Scientist: The target is a cyclase/dehydrase from Actinomycetota.

Target sequence: MIEIERVGRVNAPISDVWTVVSDANRAPDWFSFADRTDVIEGTGVGQRRTQHGRWDGKRSEIDQEIIEFIPDKLIAWKHTAERLNGKPAPVYSSSSVFRIELEPDGDATIVRLRTLQQPADTLRKIAMKLFGTRDITRRMEDSLHRLRSAVDGS

Starting nanobody, numbered sequentially: QVQLQESGGGLVMTGGSLRLSCAVSGRTDSLAIMAWFRQAPGKEREFVSGMFLAIGVTYSADSVKDRFTISRDKTKNTVYLQMNSLKPEDTAVYYCAAIRGRSFFDPLDPDDFDYWGQGTQVTVSS

Computed backbone of the complex, before any changes:
Amino acid sequence: MIEIERVGRVNAPISDVWTVVSDANRAPDWFSFADRTDVIEGTGVGQRRTQHGRWDGKRSEIDQEIIEFIPDKLIAWKHTAERLNGKPAPVYSSSSVFRIELEPDGDATIVRLRTLQQPADTLRKIAMKLFGTRDITRRMEDSLHRLRSAVDGS
Amino acid sequence: QVQLQESGGGLVMTGGSLRLSCAVSGRTDSLAIMAWFRQAPGKEREFVSGMFLAIGVTYSADSVKDRFTISRDKTKNTVYLQMNSLKPEDTAVYYCAAIRGRSFFDPLDPDDFDYWGQGTQVTVSS
């Protein structure tokens, strides 16, 4: 299990932050992994989404299913498929989960972004540890920065 | 800009040994992996052996893991493939290849390798 985590403080009430991070349509405003996220079907746990972004110059598509959904506290999804330029992406992990966790801090919110990935084998684990974490970390930090602006005026 | 140049190929008898060299030049500080691939006539290019340059960890195809060893001389910017107990099925053009450091690459897939040498012929006779 490989875990990557970044934590940030957002000067906004937890309900305002939740409204932004839980809404797939708001992903372009803050979430640096996504140019757009489409809701395919459903609400809450079991909602299916497709995240569209870019990775290493290629168009990335990640099919997702929401597995945890606790208002004002937690949204998490698993990856169900990944494509690069319309083709199945290389399989690095047997499971991949992204989590957004919120905690109140007075009138502000602590936001925790986490990825949890189970490497498919030892070779993939080594590659992911050495070279797979820098871009994810940068996107998490950028997302936390952008989130402050996306909830501004709340 | 990275250039790779293989050498050391040739004709060898079954059971013999051969050492291939790959001289690396240019901006080598950005390289994550160096590997050897081979291509027999009429076949697709296949992975042979590779190394994570930062930590020196090596990995090899099951068909060669007990006979072939990848190694590196950092002072010469050279990567080697020691091939022992050679068999006729090892006959191929051998290519040195490298991946730049980035997120998400398949260390076994030739399509993910950014730089390639011109190849060196290895022929194993019975």

Colleague: Every structure and binding outcome here is computed by prediction rather than measured.

Scientist: The first trial is F104Y/F105H/D106A/L108P, in the binder's CDR3. What do the original residues touch, and what happens?

Colleague: The starting design has no reliable placement on the target, so their contacts are unknown. Computed binding goes down. The variant cannot be placed either, leaving no structural explanation, and the start remains the baseline.

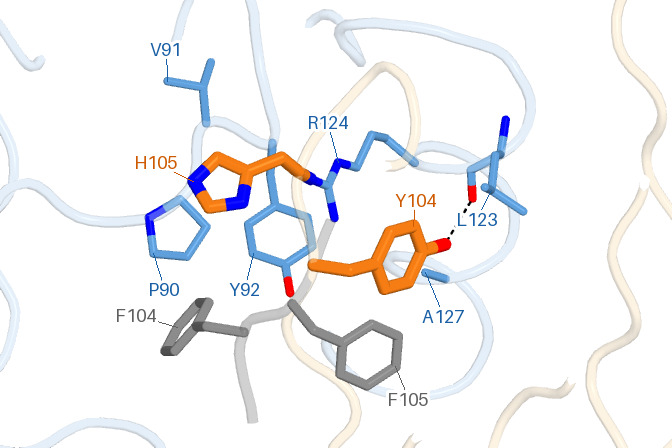
F104Y/F105H near target Pro90, Tyr92 and Arg124, with the old binder laid onto the new pose, old side chains gray, new ones orange and target residues blue. Dashes in these pictures mark polar contacts in a single prediction; the description keeps to bonds found in a majority of the models.

Scientist: What about G101V alone, also in CDR3?

Colleague: Gly101 likewise has no assignable contacts. This substitution is predicted to boost binding and becomes the baseline. The binder now adopts a defined position, with Val101 against Phe131 on a target helix. Valine probably supplies a hydrophobic contact while restricting a loop that glycine left flexible.

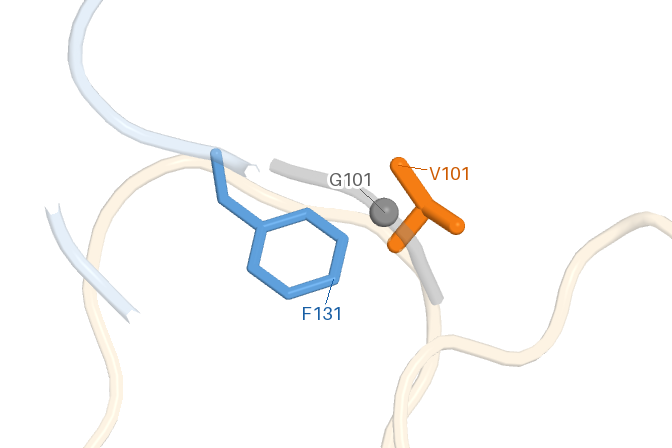
G101V beside target Phe131.

Scientist: How does A54S/I55V/V101P/F113Y compare?

Colleague: Ile55 in CDR2 rests on target Leu130 and Val101 on Phe131, while Ala54 and Phe113 have no consistent partner. Computed binding is essentially unchanged, so the baseline stays. Val55 and Pro101 preserve those contacts, Ser54 grazes Leu130, and binder Phe104 leaves target Pro90. Similar nonpolar side chains seem tolerated here.

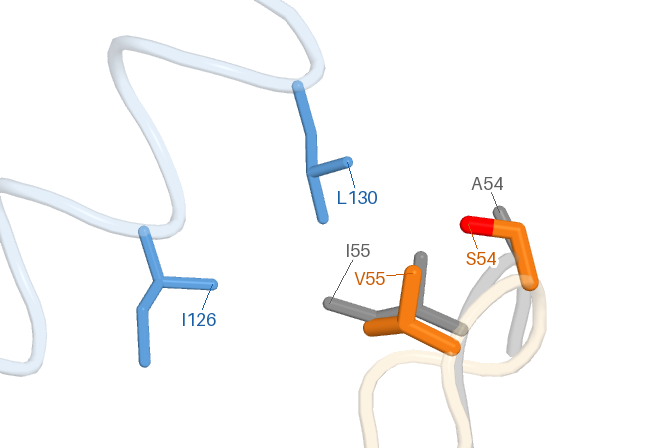
I55V/A54S near target Ile126 and Leu130.

Scientist: What does D106Q do?

Colleague: Asp106 forms a salt bridge with target Arg124 and a backbone hydrogen bond with target Tyr92. The substitution is predicted to diminish binding and is dropped. The binder's placement becomes uncertain. Glutamine lacks the negative charge, so this baseline may depend on the salt bridge.

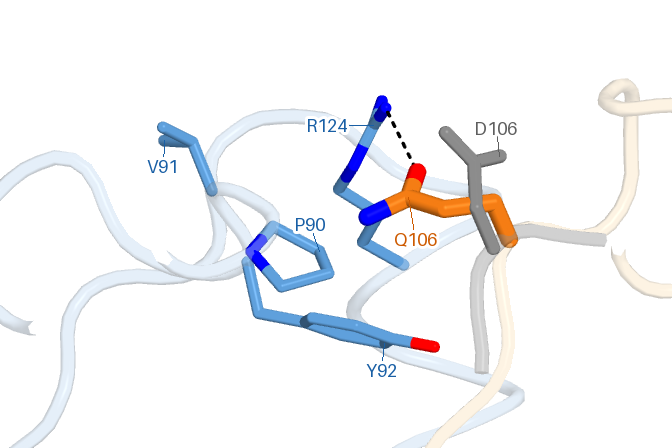
D106Q near target Pro90, Tyr92 and Arg124.

Scientist: And Y59Q/V101I/P107R/L108F?

Colleague: Tyr59 in CDR2 joins Pro107 and Leu108 around Leu123 of the target helix, and Val101 meets Phe131. Computed binding goes down sharply, so the baseline holds. No dependable arrangement emerges. Polar glutamine and charged arginine are plausibly poor neighbours for leucine, but no substitution can be singled out.

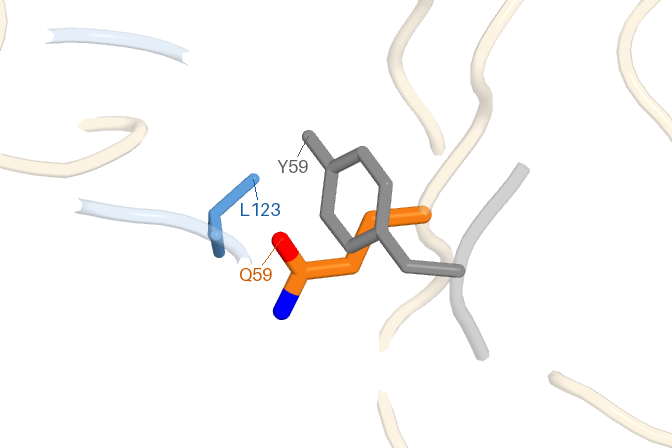
Y59Q beside target Leu123.

Scientist: What happens with D106L?

Colleague: Again this replaces the aspartate that bonds to target Arg124 and Tyr92. It is predicted to diminish binding greatly and is discarded. The model cannot settle on a pose. Leucine loses the charge and, unlike glutamine, offers no side-chain hydrogen bond, which may explain the larger drop.

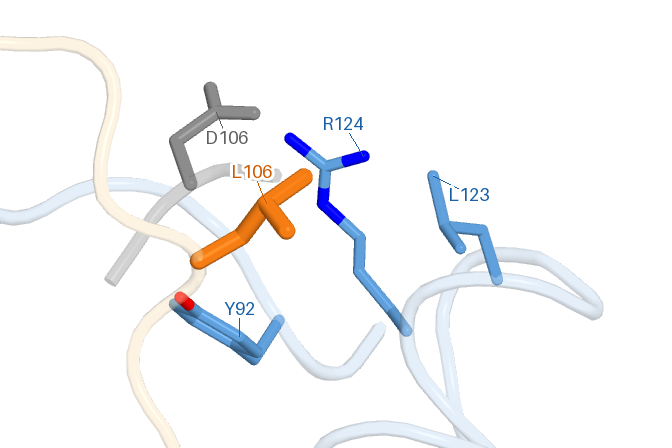
D106L near target Tyr92, Leu123 and Arg124.

Scientist: What about A32L, in CDR1?

Colleague: Ala32 lies against target Phe131. Computed binding goes down steeply, and alanine stays. The complex becomes poorly defined. Since a methyl group already reaches the ring, leucine is probably too bulky, however suitable its hydrophobicity.

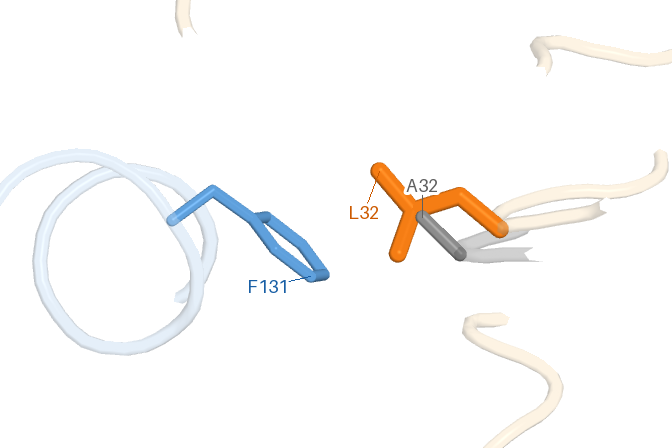
A32L beside target Phe131.

Scientist: How does F52T/F104Y fare?

Colleague: Phe52 in CDR2 covers the target helix at Leu123, Ile126, Ala127, Leu130 and Phe131. Phe104 sits among target Trp55, Leu84, Ala89, Pro90 and Tyr92. The pair is predicted to diminish binding severely and is not kept. The pose is now unreliable. Threonine gives up a broad nonpolar face and tyrosine adds a hydroxyl in largely hydrophobic surroundings, so either could be responsible.

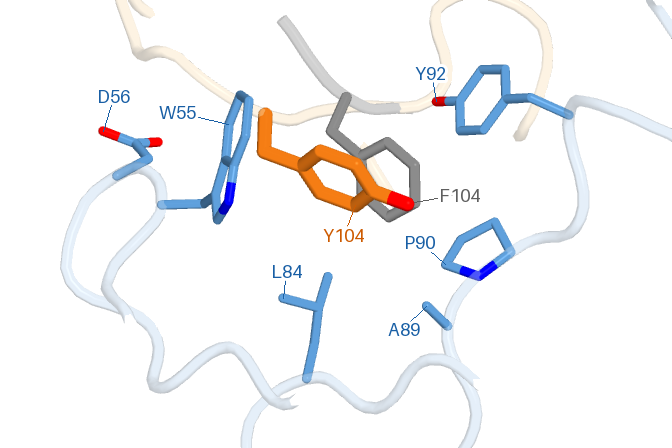
F104Y near target Trp55, Leu84, Pro90 and Tyr92.

Scientist: And Y59T/F104L?

Colleague: Tyr59 contacts target Leu123, and Phe104 occupies that same patch beside Trp55. Computed binding goes far down, leaving the baseline in place. No trustworthy contacts can be read. Both substitutions remove aromatic rings, and the smaller side chains may leave gaps.

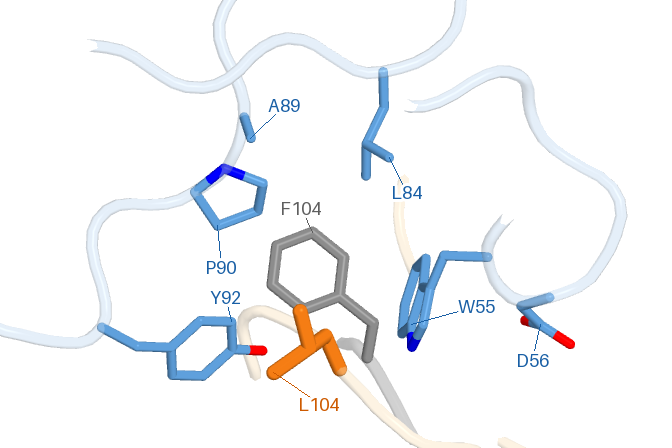
F104L near target Trp55, Leu84, Pro90 and Tyr92.

Scientist: What does A32G/P107F do?

Colleague: Ala32 touches target Phe131, and Pro107 touches Leu123. Together the substitutions are predicted to boost binding, giving a new baseline. Phe107 spans target Tyr92, Leu123, Arg124 and Ala127. Gly32 only brushes Phe131, but binder Ile33 now reaches it, and binder Arg100 forms a salt bridge with Asp56 in a target loop.

There are costs: binder Arg102 approaches the like-charged target Lys58, and Phe52, Ser103 and Phe104 loosen from target Leu123, Trp55 and Pro90, respectively. The added ring and the room left by glycine may both help the loops reseat.

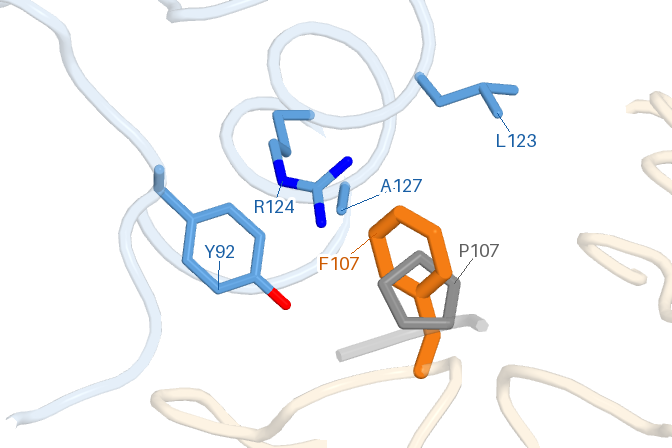
P107F near target Tyr92, Leu123, Arg124 and Ala127.

Scientist: What about S103M/D106Q/L108F/D111E, all in CDR3?

Colleague: Ser103 skims target Trp55, Asp56, Phe131, Gly132 and Asp135. Asp106 now rests on Pro90, Leu108 just reaches Arg124, and Asp111 has no stable contact. Computed binding goes up, and all four enter the baseline.

Met103 nestles against target Tyr92, Met128, Phe131 and Gly132, where a long, flexible, nonpolar chain plausibly fills space that serine left. Gln106 hydrogen-bonds to Arg124, Phe108 grazes Leu123, Glu111 stays free, and binder Phe52 regains Leu123. Asp106 had already lost its salt bridge, which may be why glutamine is tolerated now. Individual contributions remain unresolved.

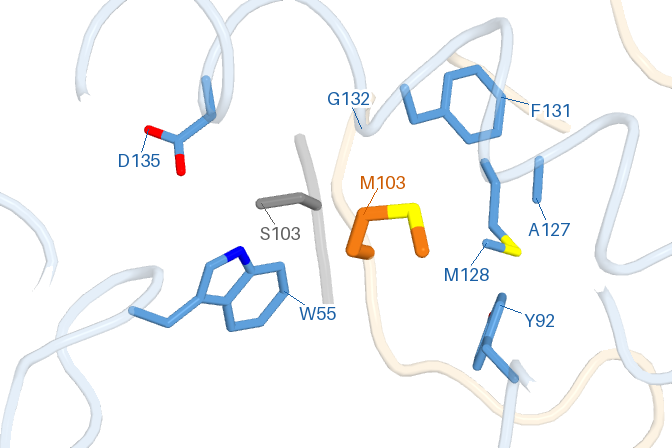
S103M near target Tyr92, Met128, Phe131 and Gly132.

Scientist: How does G32A/V101P compare?

Colleague: Gly32 lightly contacts target Phe131, and Val101 presses against it. The pair is predicted to diminish binding strongly and is set aside. Both new residues meet Phe131, but binder Ile33 loses that ring, Arg100 loses its bridge to target Asp56, and Met103 leaves target Tyr92. Alanine and proline were compatible with an earlier baseline, so this arrangement seems less accommodating.

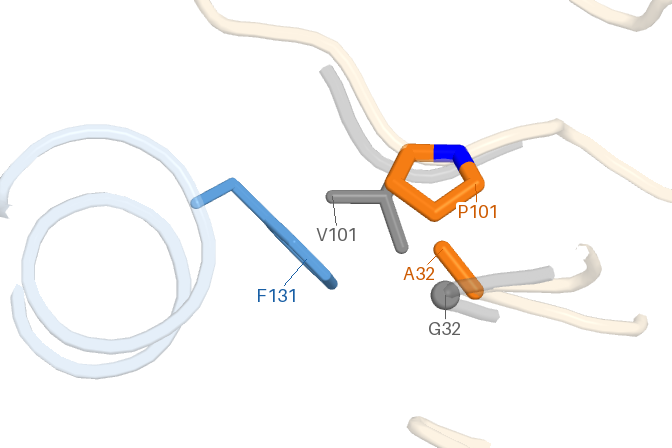
V101P/G32A beside target Phe131.

Scientist: And Y59M/V101L?

Colleague: Tyr59 leans on target Leu123, and Val101 on Phe131. Computed binding goes down heavily, so neither is kept. The binder's position becomes doubtful. Both replacements are hydrophobic, which suggests that shape matters too, at one or both sites.

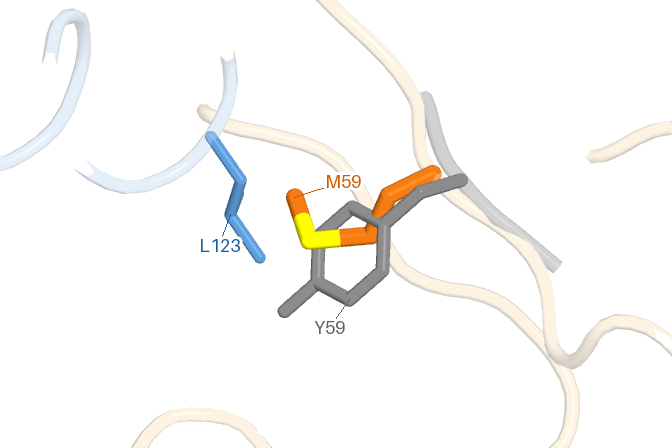
Y59M beside target Leu123.

Scientist: What happens with D29S/F113Y?

Colleague: Neither Asp29 in CDR1 nor Phe113 in CDR3 touches the target consistently. The pair is predicted to boost binding and joins the baseline. The new residues also stay clear, and binder Phe107 loses target Ala127. The contacts do not explain the gain.

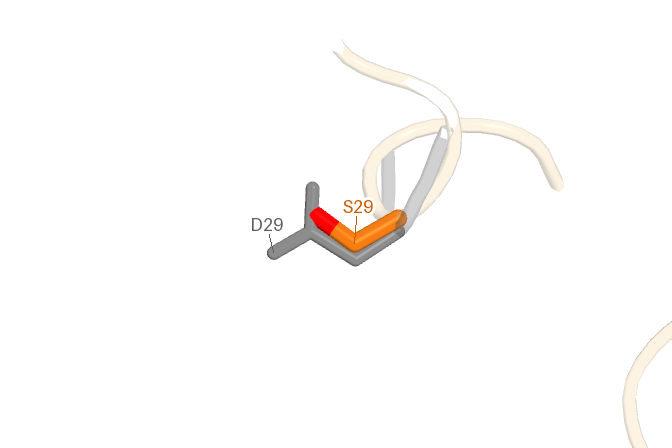
D29S, with no target residue close enough to be drawn.

Scientist: What about F105R/F107L?

Colleague: Phe105 contacts target Phe131 and makes a backbone hydrogen bond with Tyr92, while Phe107 lies across Leu123 and Arg124. Computed binding goes down markedly, and the baseline stands. The pose cannot be trusted. Removing two rings and bringing a positive charge to a mostly nonpolar surface probably spoils the fit.

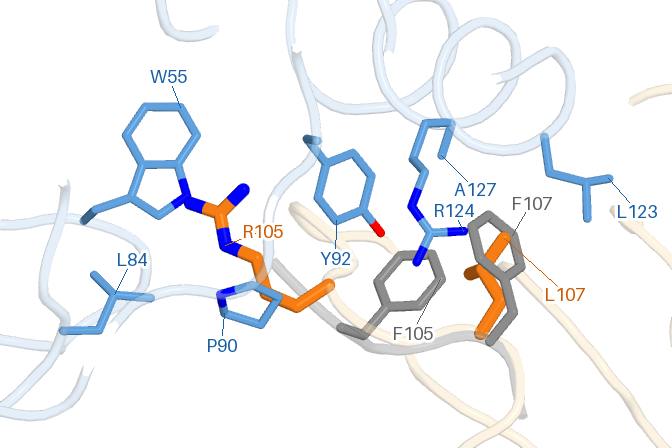
F105R/F107L near target Trp55, Tyr92, Leu123 and Arg124.

Scientist: How does G32A/M103S fare?

Colleague: Gly32 grazes target Phe131, and Met103 fits among Tyr92, Met128, Phe131 and Gly132. These reversions are predicted to diminish binding greatly and are dropped. Ala32 meets Phe131, while Ser103 touches Trp55 and hydrogen-bonds to Asp56. Binder Phe104 and Phe107 gain target Tyr92, and Phe105 gains Ala127.

However, binder Ile33 loses Phe131, and Arg100 and Arg102 both lose Asp56. The Ile33 and Arg100 losses also accompanied G32A/V101P, hinting that alanine shifts the loops. The new hydrogen bonds apparently cannot offset this and the missing methionine.

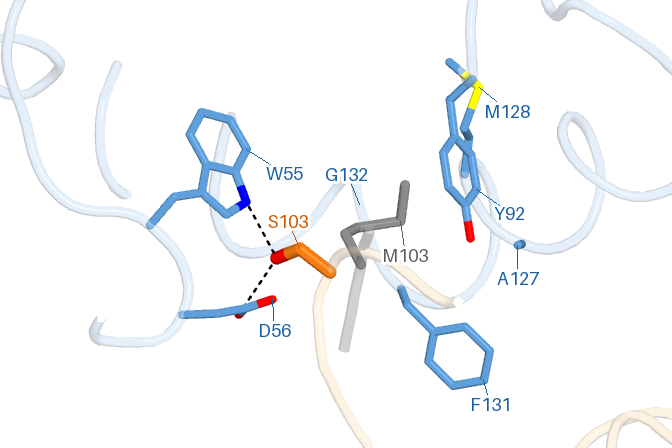
M103S near target Trp55, Asp56, Tyr92 and Phe131.

Scientist: And V101G/F107L?

Colleague: Val101 contacts target Phe131, and Phe107 covers Leu123 and Arg124. Computed binding goes down a long way, so the baseline is retained. Gly101 hardly reaches Phe131, and Leu107 keeps only Leu123. Binder Met103 gains target Trp55 and Phe104 gains Tyr92, but that seems insufficient to repay thinner coverage of the helix.

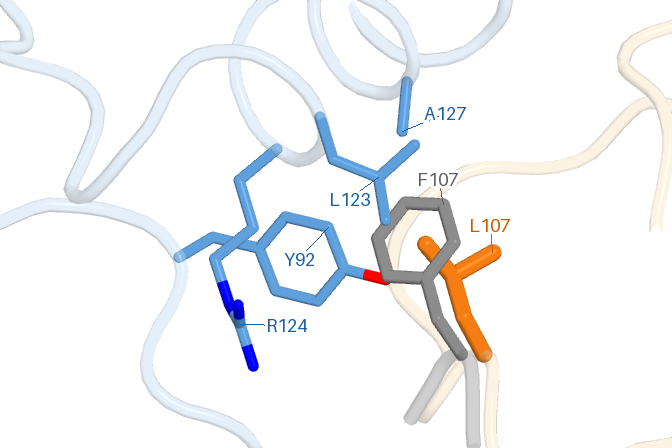
F107L near target Tyr92, Leu123, Arg124 and Ala127.

Scientist: What does I55R/R100I/F104M/F108L do?

Colleague: Ile55 rests on target Leu130, Arg100 pairs with Asp56, Phe104 contacts Trp55, Leu84 and Pro90, and Phe108 brushes Leu123. The set is predicted to diminish binding severely and is not adopted. No credible pose remains. It removes a salt bridge and two rings and puts a charge at a hydrophobic contact, any of which could contribute.

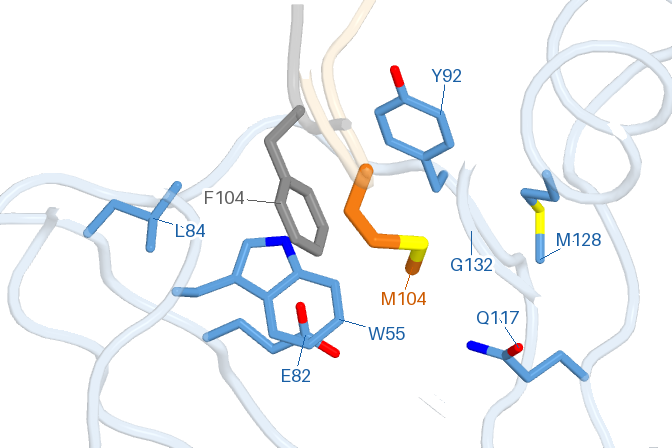
F104M near target Trp55, Glu82, Leu84 and Tyr92.

Scientist: Which design comes out best overall?

Colleague: The one carrying D29S/A32G/G101V/S103M/D106Q/P107F/L108F/D111E/F113Y. Its predicted binding is far above the start's, and its interface is modelled with confidence.

Its sequence is: QVQLQESGGGLVMTGGSLRLSCAVSGRTSSLGIMAWFRQAPGKEREFVSGMFLAIGVTYSADSVKDRFTISRDKTKNTVYLQMNSLKPEDTAVYYCAAIRVRMFFQFFDPEDYDYWGQGTQVTVSS

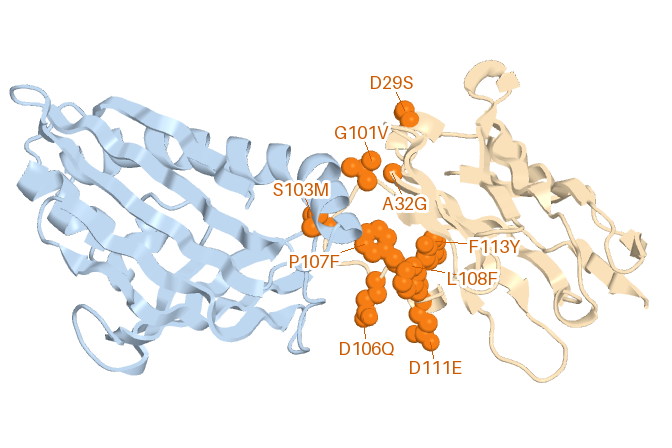
The whole final complex, with the target pale blue, the binder pale orange and side chains that differ from the start as orange spheres.

Scientist: So what does this target want from a binder?

Colleague: The predictions favor close hydrophobic coverage of the target helix from Leu123 to Gly132. Binder Phe52 spans much of it, Ile55 covers Leu130, and the rings of Tyr59 and Phe107 meet Leu123. Target Phe131 draws in binder Ile33, Val101, Met103 and Phe105, with compact valine at 101 supported by a substitution made alone. Beside the helix, they favor a long nonpolar chain at 103 reaching target Tyr92 and Met128, phenylalanine at 104 against Trp55, Leu84 and Pro90, Phe105's backbone bond to Tyr92, and a positive charge at 100 opposite Asp56.

They disfavor bulk at binder position 32, shrinking the contacting aromatics, and adding charge against the nonpolar surface, though most of that evidence comes from combined substitutions. Position 106 depends on context: keep aspartate while it bridges to target Arg124, and consider glutamine once the loop has shifted.